# Mutating an antibody Fv against Arabidopsis small nuclear ribonucleoprotein F

The target was the probable small nuclear ribonucleoprotein F of Arabidopsis thaliana.

Target sequence: MATIPVNPKPFLNNLTGKTVIVKLKWGMEYKGFLASVDSYMNLQLGNTEEYIDGQLTGNLGEILIRCNNVLYVRGVPEDEELEDADQD

Starting heavy (HC) and light (LC) chains, each numbered sequentially: VH: QVQLVQSGAEVKKPGASVKVSCKASGYTFTRRLIHWVRQAPGQGLEWMGYIYPKNGNTKYNEKFKGKATMTSDTSASTAYMELSSLRSDDTAVYYCARGHGEHQLLLHYWGQGTTVTVSS VL: DIVMTQSPSTLSASVGDRVTITCKASQSIQSFLAWYQQKPGKAPKLLISDASTLQSGVPSRFSGSGSGTEFTLTISSLQPDDFATYFCQQGHGLTVTFGQGTKLEIK

In silico complex, binder last:
Amino acid sequence: MATIPVNPKPFLNNLTGKTVIVKLKWGMEYKGFLASVDSYMNLQLGNTEEYIDGQLTGNLGEILIRCNNVLYVRGVPEDEELEDADQD
Amino acid sequence: QVQLVQSGAEVKKPGASVKVSCKASGYTFTRRLIHWVRQAPGQGLEWMGYIYPKNGNTKYNEKFKGKATMTSDTSASTAYMELSSLRSDDTAVYYCARGHGEHQLLLHYWGQGTTVTVSS
Amino acid sequence: DIVMTQSPSTLSASVGDRVTITCKASQSIQSFLAWYQQKPGKAPKLLISDASTLQSGVPSRFSGSGSGTEFTLTISSLQPDDFATYFCQQGHGLTVTFGQGTKLEIK
């Protein structure tokens, strides 16, 4: 599904302010809120946690992820946080 | 029901400190930010920062660095905000608010507020 | 720092009036703009998120619009319960900033 290239800027703009997971080409995942996206598609995250092989490995706070390291970005739908499934 | 219940009003002298508590219930305390917001008498809302109880991460509005210290106790589902070296212009109502799960900087549920009065 | 400027600071209106409050950001905040209502002695209540998304339990006479740097809150037919102070809030980037507030008073 969806090997067709898409323009990532509109997709990333829609995620700005939301909780995301950023997967790096190198295997690490970062979960935090997407604070900003610059004109070169670099990503600033707030309240960021690092995961390696599904395990929390670091609490990073605020980070900048350069676009050349990014494999993909996805949103975290609220239903994936089952313990807090109340309406927000 | 998500609830945030804050500690009672405080009257302090200049130079003292105060620690305001915010007890959360109705959700998993560690999975949401707790924000702190101040409102001086007759004034607007002023964001002070947040704490993430899961890991203790904090973000402070630069104005309050060195004045405010935010902590939490996950076993008590309680967040704290301590103000040091109180001055008369620290007189305000202090609110805690729970961050939204999807939009972490959106303040959805609010405590009732804690009035801190600093007078000689 | 993103500065949020509301206008007007005070608005006098009568029951049944249509009122509009504006909020300007000093730089683009895309659509991360929220509106809060606050009554005297009470905590703020979230009305609208993402510039235009009405929160559960908020009457449909409230609406929001705008993007980028200019946003509006509209009350289509003012009710007695609507006399309050209204704040806009941005959350674009790493920090939160509120507008200074608009006090909506009965004429």
């Amino acid at each position: 599904m969806a090997t067709i290239p898409v323009n990532p800027k509109p997709f990333l703009n829609n995620l700005t302010g939301k909780t995301v997971i950023v997967k790096l080409k190198w295997g690490m995942e970062y979960k935090g809120f997407l604070a900003s996206v610059d004109s070169y598609m670099n990503l600033q995250l707030g309240n960021t946690e690092e995961y390696i092989d599904g395990q929390l490995t670091g609490n990073l706070g605020e980070i900048l992820i350069r676009c050349n390291n990014v494999l993909y970005v996805r949103g975290v739908p609220e239903d994936e946080e089952l313990e807090d499934a109340d309406q927000d | 029901q998500v609830q945030l219940v804050q500690s009672g009003a405080e009257v302090k002298k200049p130079g003292a400190s105060v620690k305001v508590s915010c007890k959360a219930s109705g959700y998993t305390f560690t999975r949401r930010l707790i924000h702190w917001v101040r409102q001086a008498p007759g004034q607007g809302l002023e964001w002070m920062g947040y704490i993430y109880p899961k890991n203790g991460n904090t973000k402070y509005n630069e104005k309050f660095k060195g004045k405010a210290t935010m902590t939490s106790d996950t076993s008590a589902s309680t967040a704290y905000m301590e103000l040091s070296s109180l001055r008369s212009d620290d007189t305000a109502v202090y609110y805690c608010a729970r961050g939204h799960g999807e939009h972490q900087l959106l303040l959805h549920y609010w405590g009732q507020g804690t009035t801190v009065t600093v007078s000689s | 720092d993103i500065v949020m400027t509301q206008s007007p600071s005070t608005l006098s209106a009568s029951v049944g009036d249509r009122v509009t409050i504006t909020c300007k950001a000093s730089q683009s905040i895309q659509s991360f703009l929220a509106w809060y209502q606050q009554k005297p002695g009470k905590a703020p209540k979230l009305l609208i998120s993402d510039a235009s998304t009405l929160q559960s339990g908020v009457p449909s006479r409230f609406s929001g619009s705008g993007s980028g740097t200019e946003f509006t809150l509209t009350i289509s037919s003012l009710q007695p319960d609507d006399f309050a102070t209204y704040f806009c809030q941005q959350g674009h980037g790493l920090t939160v900033t509120f507008g200074q507030g608009t006090k909506l008073e009965i004429k």

All structures and outcomes were computed rather than measured, with each effect judged from a predicted interface.

## HC Y50M, K54L, Q104T and LC Q55T

HC Tyr50 lay against target Phe33, HC Lys54 paired with target Glu49, and HC Gln104 hydrogen-bonded to target Thr19 and Asn47, while LC Gln55 had no lasting contact. With all four mutated, the complex was predicted to be far less stable. No reliable pose emerged, perhaps because aromatic packing and polar pairing were removed together.

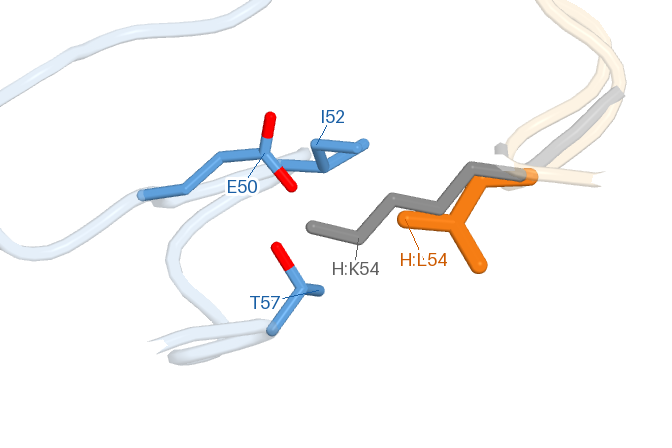
HC K54L near target Glu50, Ile52 and Thr57, with the old binder overlaid on the new pose (old side chain gray, new orange, target blue). Dashes in these pictures mark polar contacts in a single prediction; the text counts only contacts that most of the models share.

## HC L33D, E102G and LC Q30N, L94F

HC Glu102 formed a salt bridge with target Lys18, and LC Leu94 sat against target Phe33, Ala35, Gln44 and Glu62. HC Leu33 and LC Gln30 only grazed the surface. The bottom line was much poorer predicted binding. Without a trustworthy pose, no single mutation could be blamed.

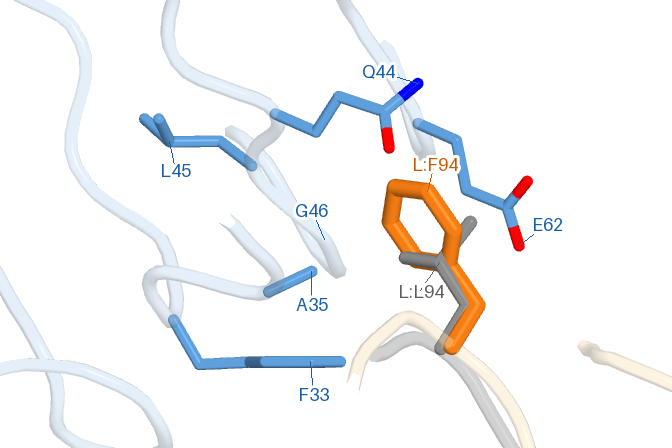
LC L94F with target Phe33, Ala35, Gln44 and Glu62.

## HC Y27H, Q104P

HC Tyr27 brushed target Asp84, while HC Gln104 combined its hydrogen bonds with packing against target Phe33. Calculations indicated that the pair was roughly neutral toward complex formation, so the starting design remained the current lead. HC His27 made no stable contact, and HC Pro104 rested on target Lys18 and Phe33. The glutamine's hydrogen bonds seemed replaceable, although a new bond from HC Thr30 to target Asp88 may have compensated.

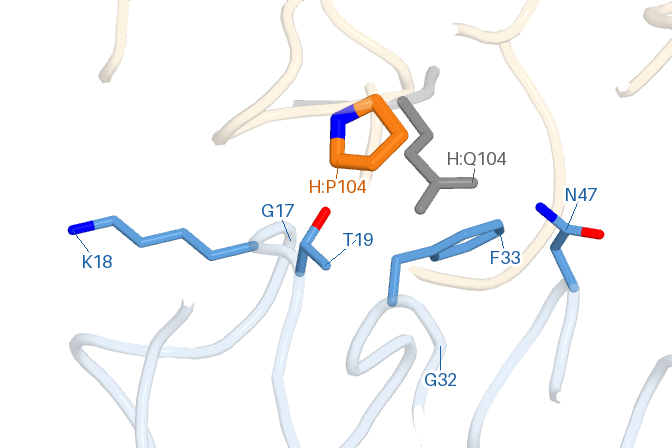
HC Q104P with target Lys18, Thr19, Phe33 and Asn47.

## HC N55R, Q104S and LC Q30N, H92F

HC Asn55 hydrogen-bonded to target Glu49, and HC Gln104 to target Thr19 and Asn47, whereas both LC residues made only glancing contact. The predicted affinity of this variant trailed far behind that of the current lead. Its placement was uncertain, but arginine may have been too long for the asparagine's site despite the nearby negative charge.

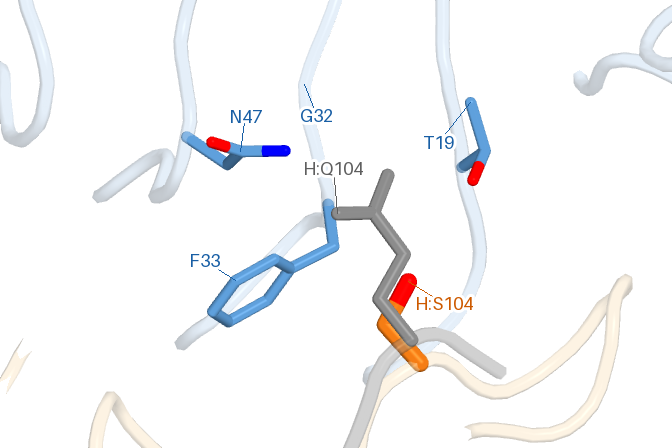
HC Q104S with target Thr19, Phe33 and Asn47.

## HC H103I and LC Q30L

HC His103 leaned on target Lys18, and LC Gln30 skimmed target Asn13 and Thr16. Applied to the current lead, these mutations were about neutral for modelled binding and were not kept. HC Ile103 just reached target Gly17, and LC Leu30 found no steady partner. New HC contacts with target Glu83 and Gln87 may have offset the lost packing.

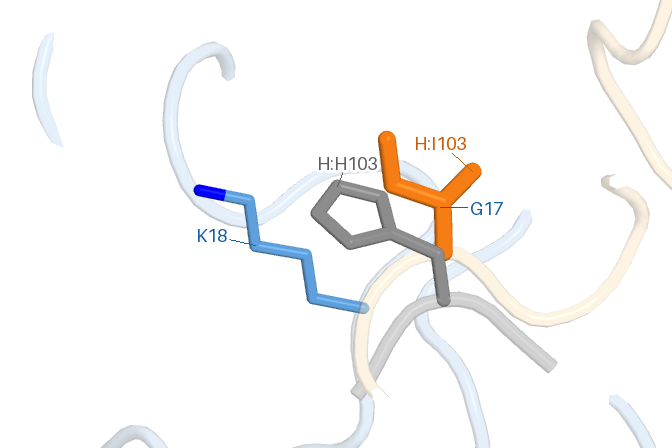
HC H103I with target Gly17 and Lys18.

## HC R31N, H100R, H108V and LC Q30Y

HC Arg31 and His108 lightly touched the target's acidic tail, LC Gln30 was similarly peripheral, and HC His100 had no regular partner. The variant was predicted to engage the target far less strongly than the current lead did. It had no dependable pose, and those sparse contacts did not explain so large a loss.

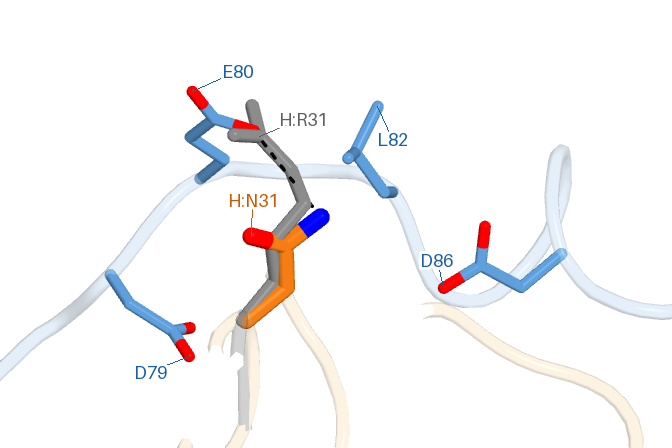
HC R31N near target Asp79, Glu80, Leu82 and Asp86, with the old binder overlaid on the new pose.

## HC Y50W, N55L, N57L, Q104I

HC Tyr50 packed against target Phe33, while HC Asn55, Asn57 and Gln104 between them hydrogen-bonded to target Thr19, Asn47, Glu49 and Asn59. With these hydrophobic replacements, the complex was expected to be much less stable. The binder could not be placed with confidence. Leucine cannot make the asparagines' side-chain hydrogen bonds, which plausibly contributed.

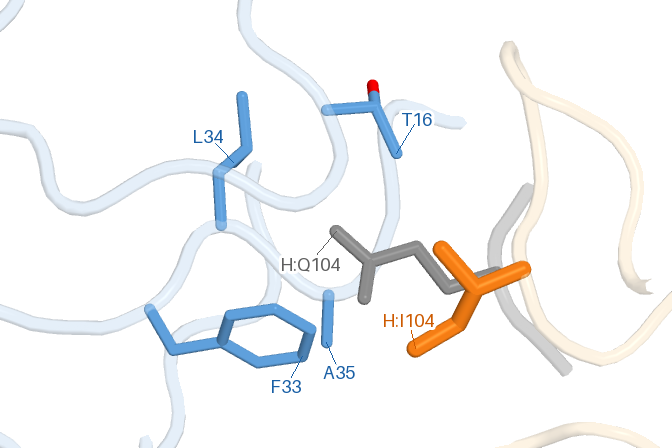
HC Q104I near target Thr16, Phe33 and Ala35, with the old binder overlaid on the new pose.

## HC Q104V and LC H92Y

HC Gln104 bridged target Thr19 and Asn47 beside Phe33, and LC His92 grazed target Thr16 and Ala35. The net result was improved predicted binding, and this variant became the current lead.

HC Val104 kept the packing against target Phe33 and made a backbone hydrogen bond with target Gly17. LC Tyr92 settled against target Ser36, and the backbone of HC Asn55 bonded to target Asn59. A compact nonpolar side chain probably suited the aromatic surface, while tyrosine offered extra reach, but the two effects could not be separated.

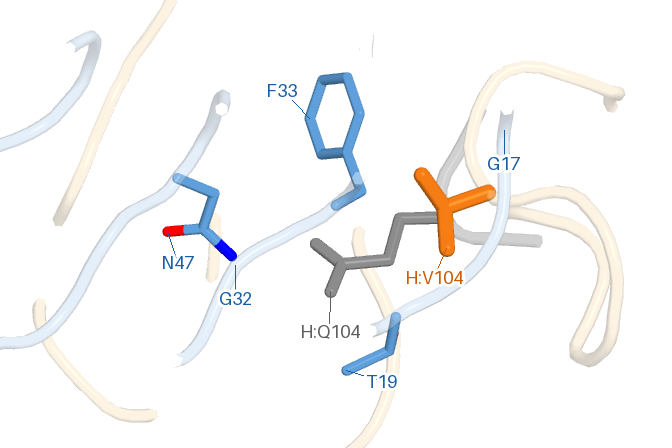
HC Q104V with target Gly17, Thr19, Phe33 and Asn47.

## HC E102G and LC L94F

In the current lead, HC Glu102 only brushed target Gly17 and Lys18, while LC Leu94 still covered target Phe33, Ala35, Gln44 and Glu62. Calculations indicated that the pair strongly disfavored complex formation. No credible pose remained to show why, as with the earlier variant containing both mutations.

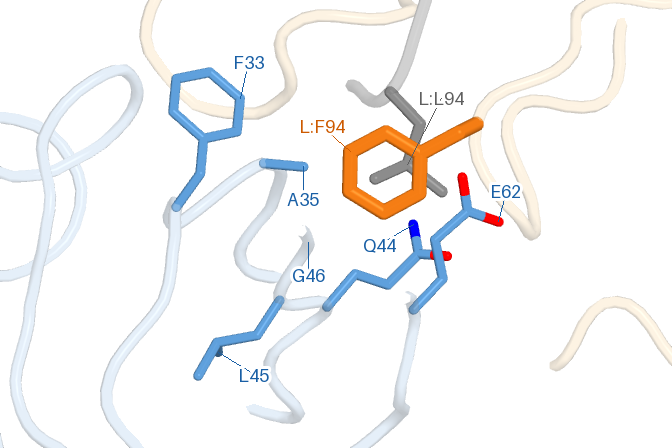
LC L94F with target Phe33, Ala35, Gln44 and Glu62.

## HC G101P and LC Q30L, Q55R, L94F

HC Gly101 and LC Gln55 had no persistent contacts, LC Gln30 grazed target Asn13, and LC Leu94 occupied the patch around target Ala35. The predicted affinity slightly exceeded that of the current lead, and all four mutations were carried forward.

HC Pro101 packed against target Glu80, Leu82 and Asp86. LC Phe94 gave up target Phe33 but reached Leu45 and Gly46, and the other two mutations added no contacts. The extra packing may have narrowly outweighed the contacts lost with target Tyr51 and Lys18. Phenylalanine at LC 94 was evidently tolerable in this setting.

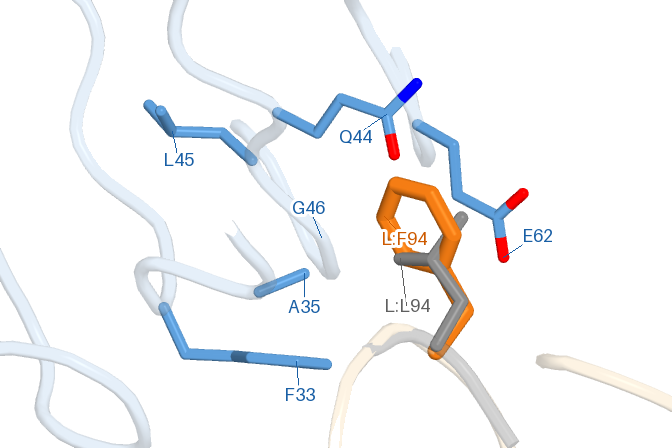
LC L94F with target Phe33, Ala35, Leu45 and Gly46.

## HC E102G, H103N and LC F32L, V96G

The backbone of HC Glu102 bonded to target Lys18, HC His103 lay on target Gly17, and LC Phe32 on target Thr16. LC Val96 had no stable contact. This variant was predicted to engage the target more strongly than the current lead did, and replaced it.

HC Gly102 preserved the backbone bond, which needs no side chain, and LC Leu32 still met target Thr16. HC Asn103 only skimmed target Gly17, and LC Gly96 remained without a partner. Elsewhere, HC Lys54 regained its bond to target Tyr51, HC Arg31 packed against target Glu83, and LC Leu30 against target Asn13. Smaller side chains may have let the loops settle more closely. HC E102G and LC L94F, twice unfavorable together, now coexisted, so their effect apparently depended on the surrounding residues.

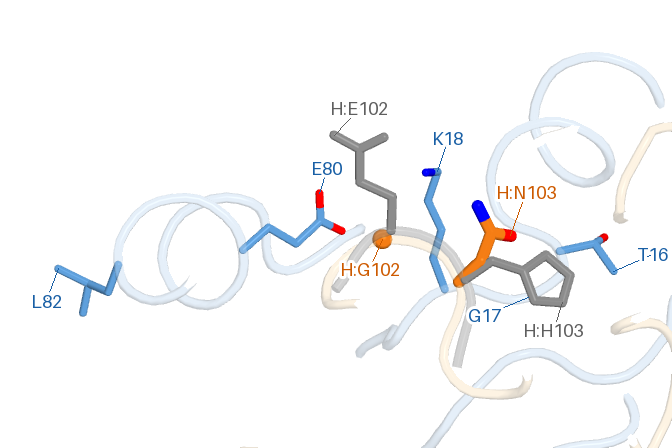
HC E102G and H103N with target Gly17, Lys18, Glu80 and Leu82.

## HC L33S, H108G and LC L30N, Y92F

HC Leu33 brushed target Asn47, and HC His108 hydrogen-bonded to target Asp86. LC Leu30 rested on target Asn13 and Thr16, and LC Tyr92 on target Thr16 and Ser36. With these four mutations, the modelled complex was far less stable. Its pose was unresolved, though trimming several side chains may have weakened both contacts and loop support.

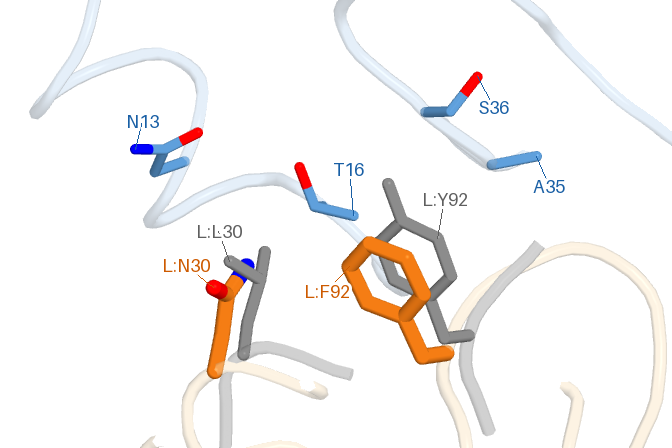
LC Y92F and L30N with target Asn13, Thr16, Ala35 and Ser36.

## HC K54H, K59A, N103M and LC L30N

HC Lys54 and Lys59 formed salt bridges with target Glu49 and Glu62, respectively. HC Asn103 grazed target Gly17, and LC Leu30 covered target Asn13 and Thr16. On balance, predicted binding was essentially unaffected, and the current lead stayed. Both salt bridges disappeared and LC Asn30 made only faint contact, but HC Met103 packed against target Lys18 and HC Arg31 bonded to the backbone of the target's tail. These gains may have compensated, or the bridges contributed little.

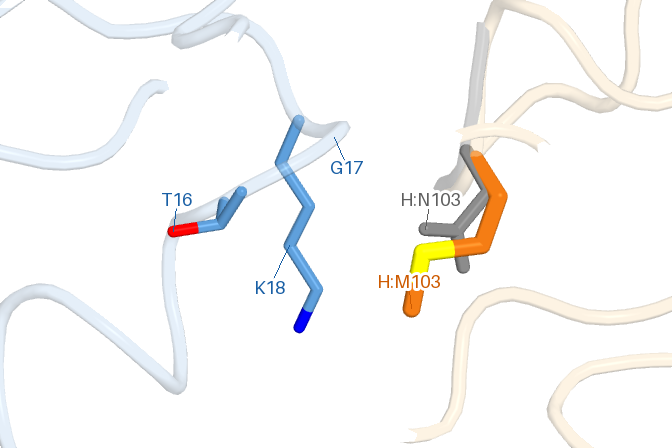
HC N103M with target Thr16, Gly17 and Lys18.

## HC P101G, N103H, H108G and LC F94L

HC Pro101 touched target Glu80, HC Asn103 skimmed target Gly17, and HC His108 bonded to target Asp86. LC Phe94 spanned its whole patch, now including target Phe33. Applied to the current lead, the mutations were computed to be roughly neutral for binding and were not adopted.

LC Leu94 covered less surface, HC Gly108 lost contact and HC His103 stayed marginal. However, the backbone of HC Gly101 bonded to target Asp84 and HC Arg31 paired with target Asp79, suggesting that the tail could find alternative partners.

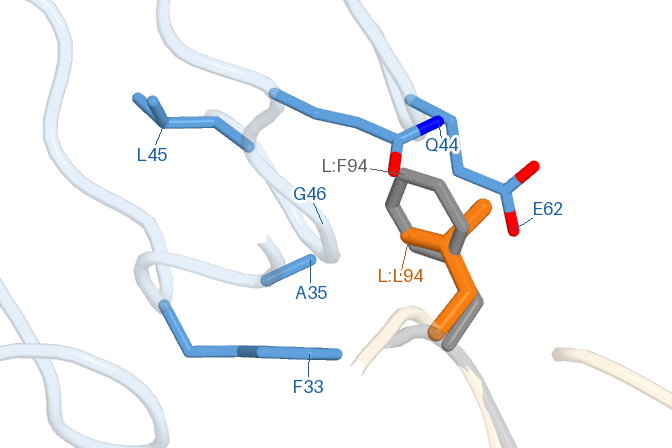
LC F94L with target Phe33, Ala35, Gln44 and Glu62.

## HC P101R, H108N, Y109D and LC F94L

HC Pro101 and His108 held target Glu80 and Asp86, HC Tyr109 brushed target Ala85 and Asp86, and LC Phe94 lay across the target's strands. The predicted affinity fell far short of that of the current lead, and no convincing pose was found. Because LC F94L had just been tolerated, suspicion fell on the HC mutations, perhaps a bulky arginine in the loop or an aspartate facing the acidic tail.

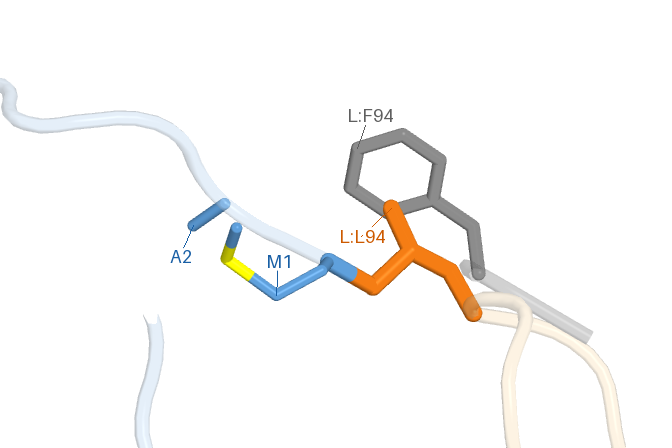
LC F94L near target Met1 and Ala2, with the old binder overlaid on the new pose.

## The design with HC G101P, E102G, H103N, Q104V and LC Q30L, F32L, Q55R, H92Y, L94F, V96G

The eleventh variant was the best overall, with a confidently modelled interface and far better predicted binding than the starting design.

Final sequence: VH: QVQLVQSGAEVKKPGASVKVSCKASGYTFTRRLIHWVRQAPGQGLEWMGYIYPKNGNTKYNEKFKGKATMTSDTSASTAYMELSSLRSDDTAVYYCARGHPGNVLLLHYWGQGTTVTVSS VL: DIVMTQSPSTLSASVGDRVTITCKASQSILSLLAWYQQKPGKAPKLLISDASTLRSGVPSRFSGSGSGTEFTLTISSLQPDDFATYFCQQGYGFTGTFGQGTKLEIK

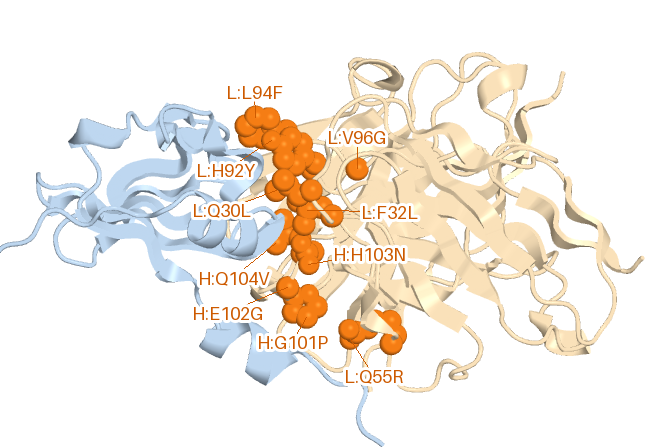
The final complex, with the target pale blue, the binder pale orange and mutated side chains as orange spheres.

The predictions favored nonpolar packing around target Phe33, supplied by HC Tyr50, a compact HC Val104, HC Leu105 and phenylalanine or leucine at LC 94. Alongside, LC Leu30, Leu32 and Tyr92 covered target Thr16, while the backbones of HC Gly102, HC Val104 and LC Gly93 bonded to target Lys18, Gly17 and Ala35, respectively. Target Glu49 and Asn47 appeared to prefer short polar partners, HC Asn55 and Asn57. The lysine salt bridges and individual contacts with the acidic tail were more exchangeable.

The predictions argued against replacing HC Leu33, Tyr50 or Asn55, since every variant that did so fared far worse, although always with other mutations present. Added negative charge beside the target's tail was also suspect. Glycine at HC 102 was favored only with its neighbors remodelled, so it should not be assumed to transfer on its own.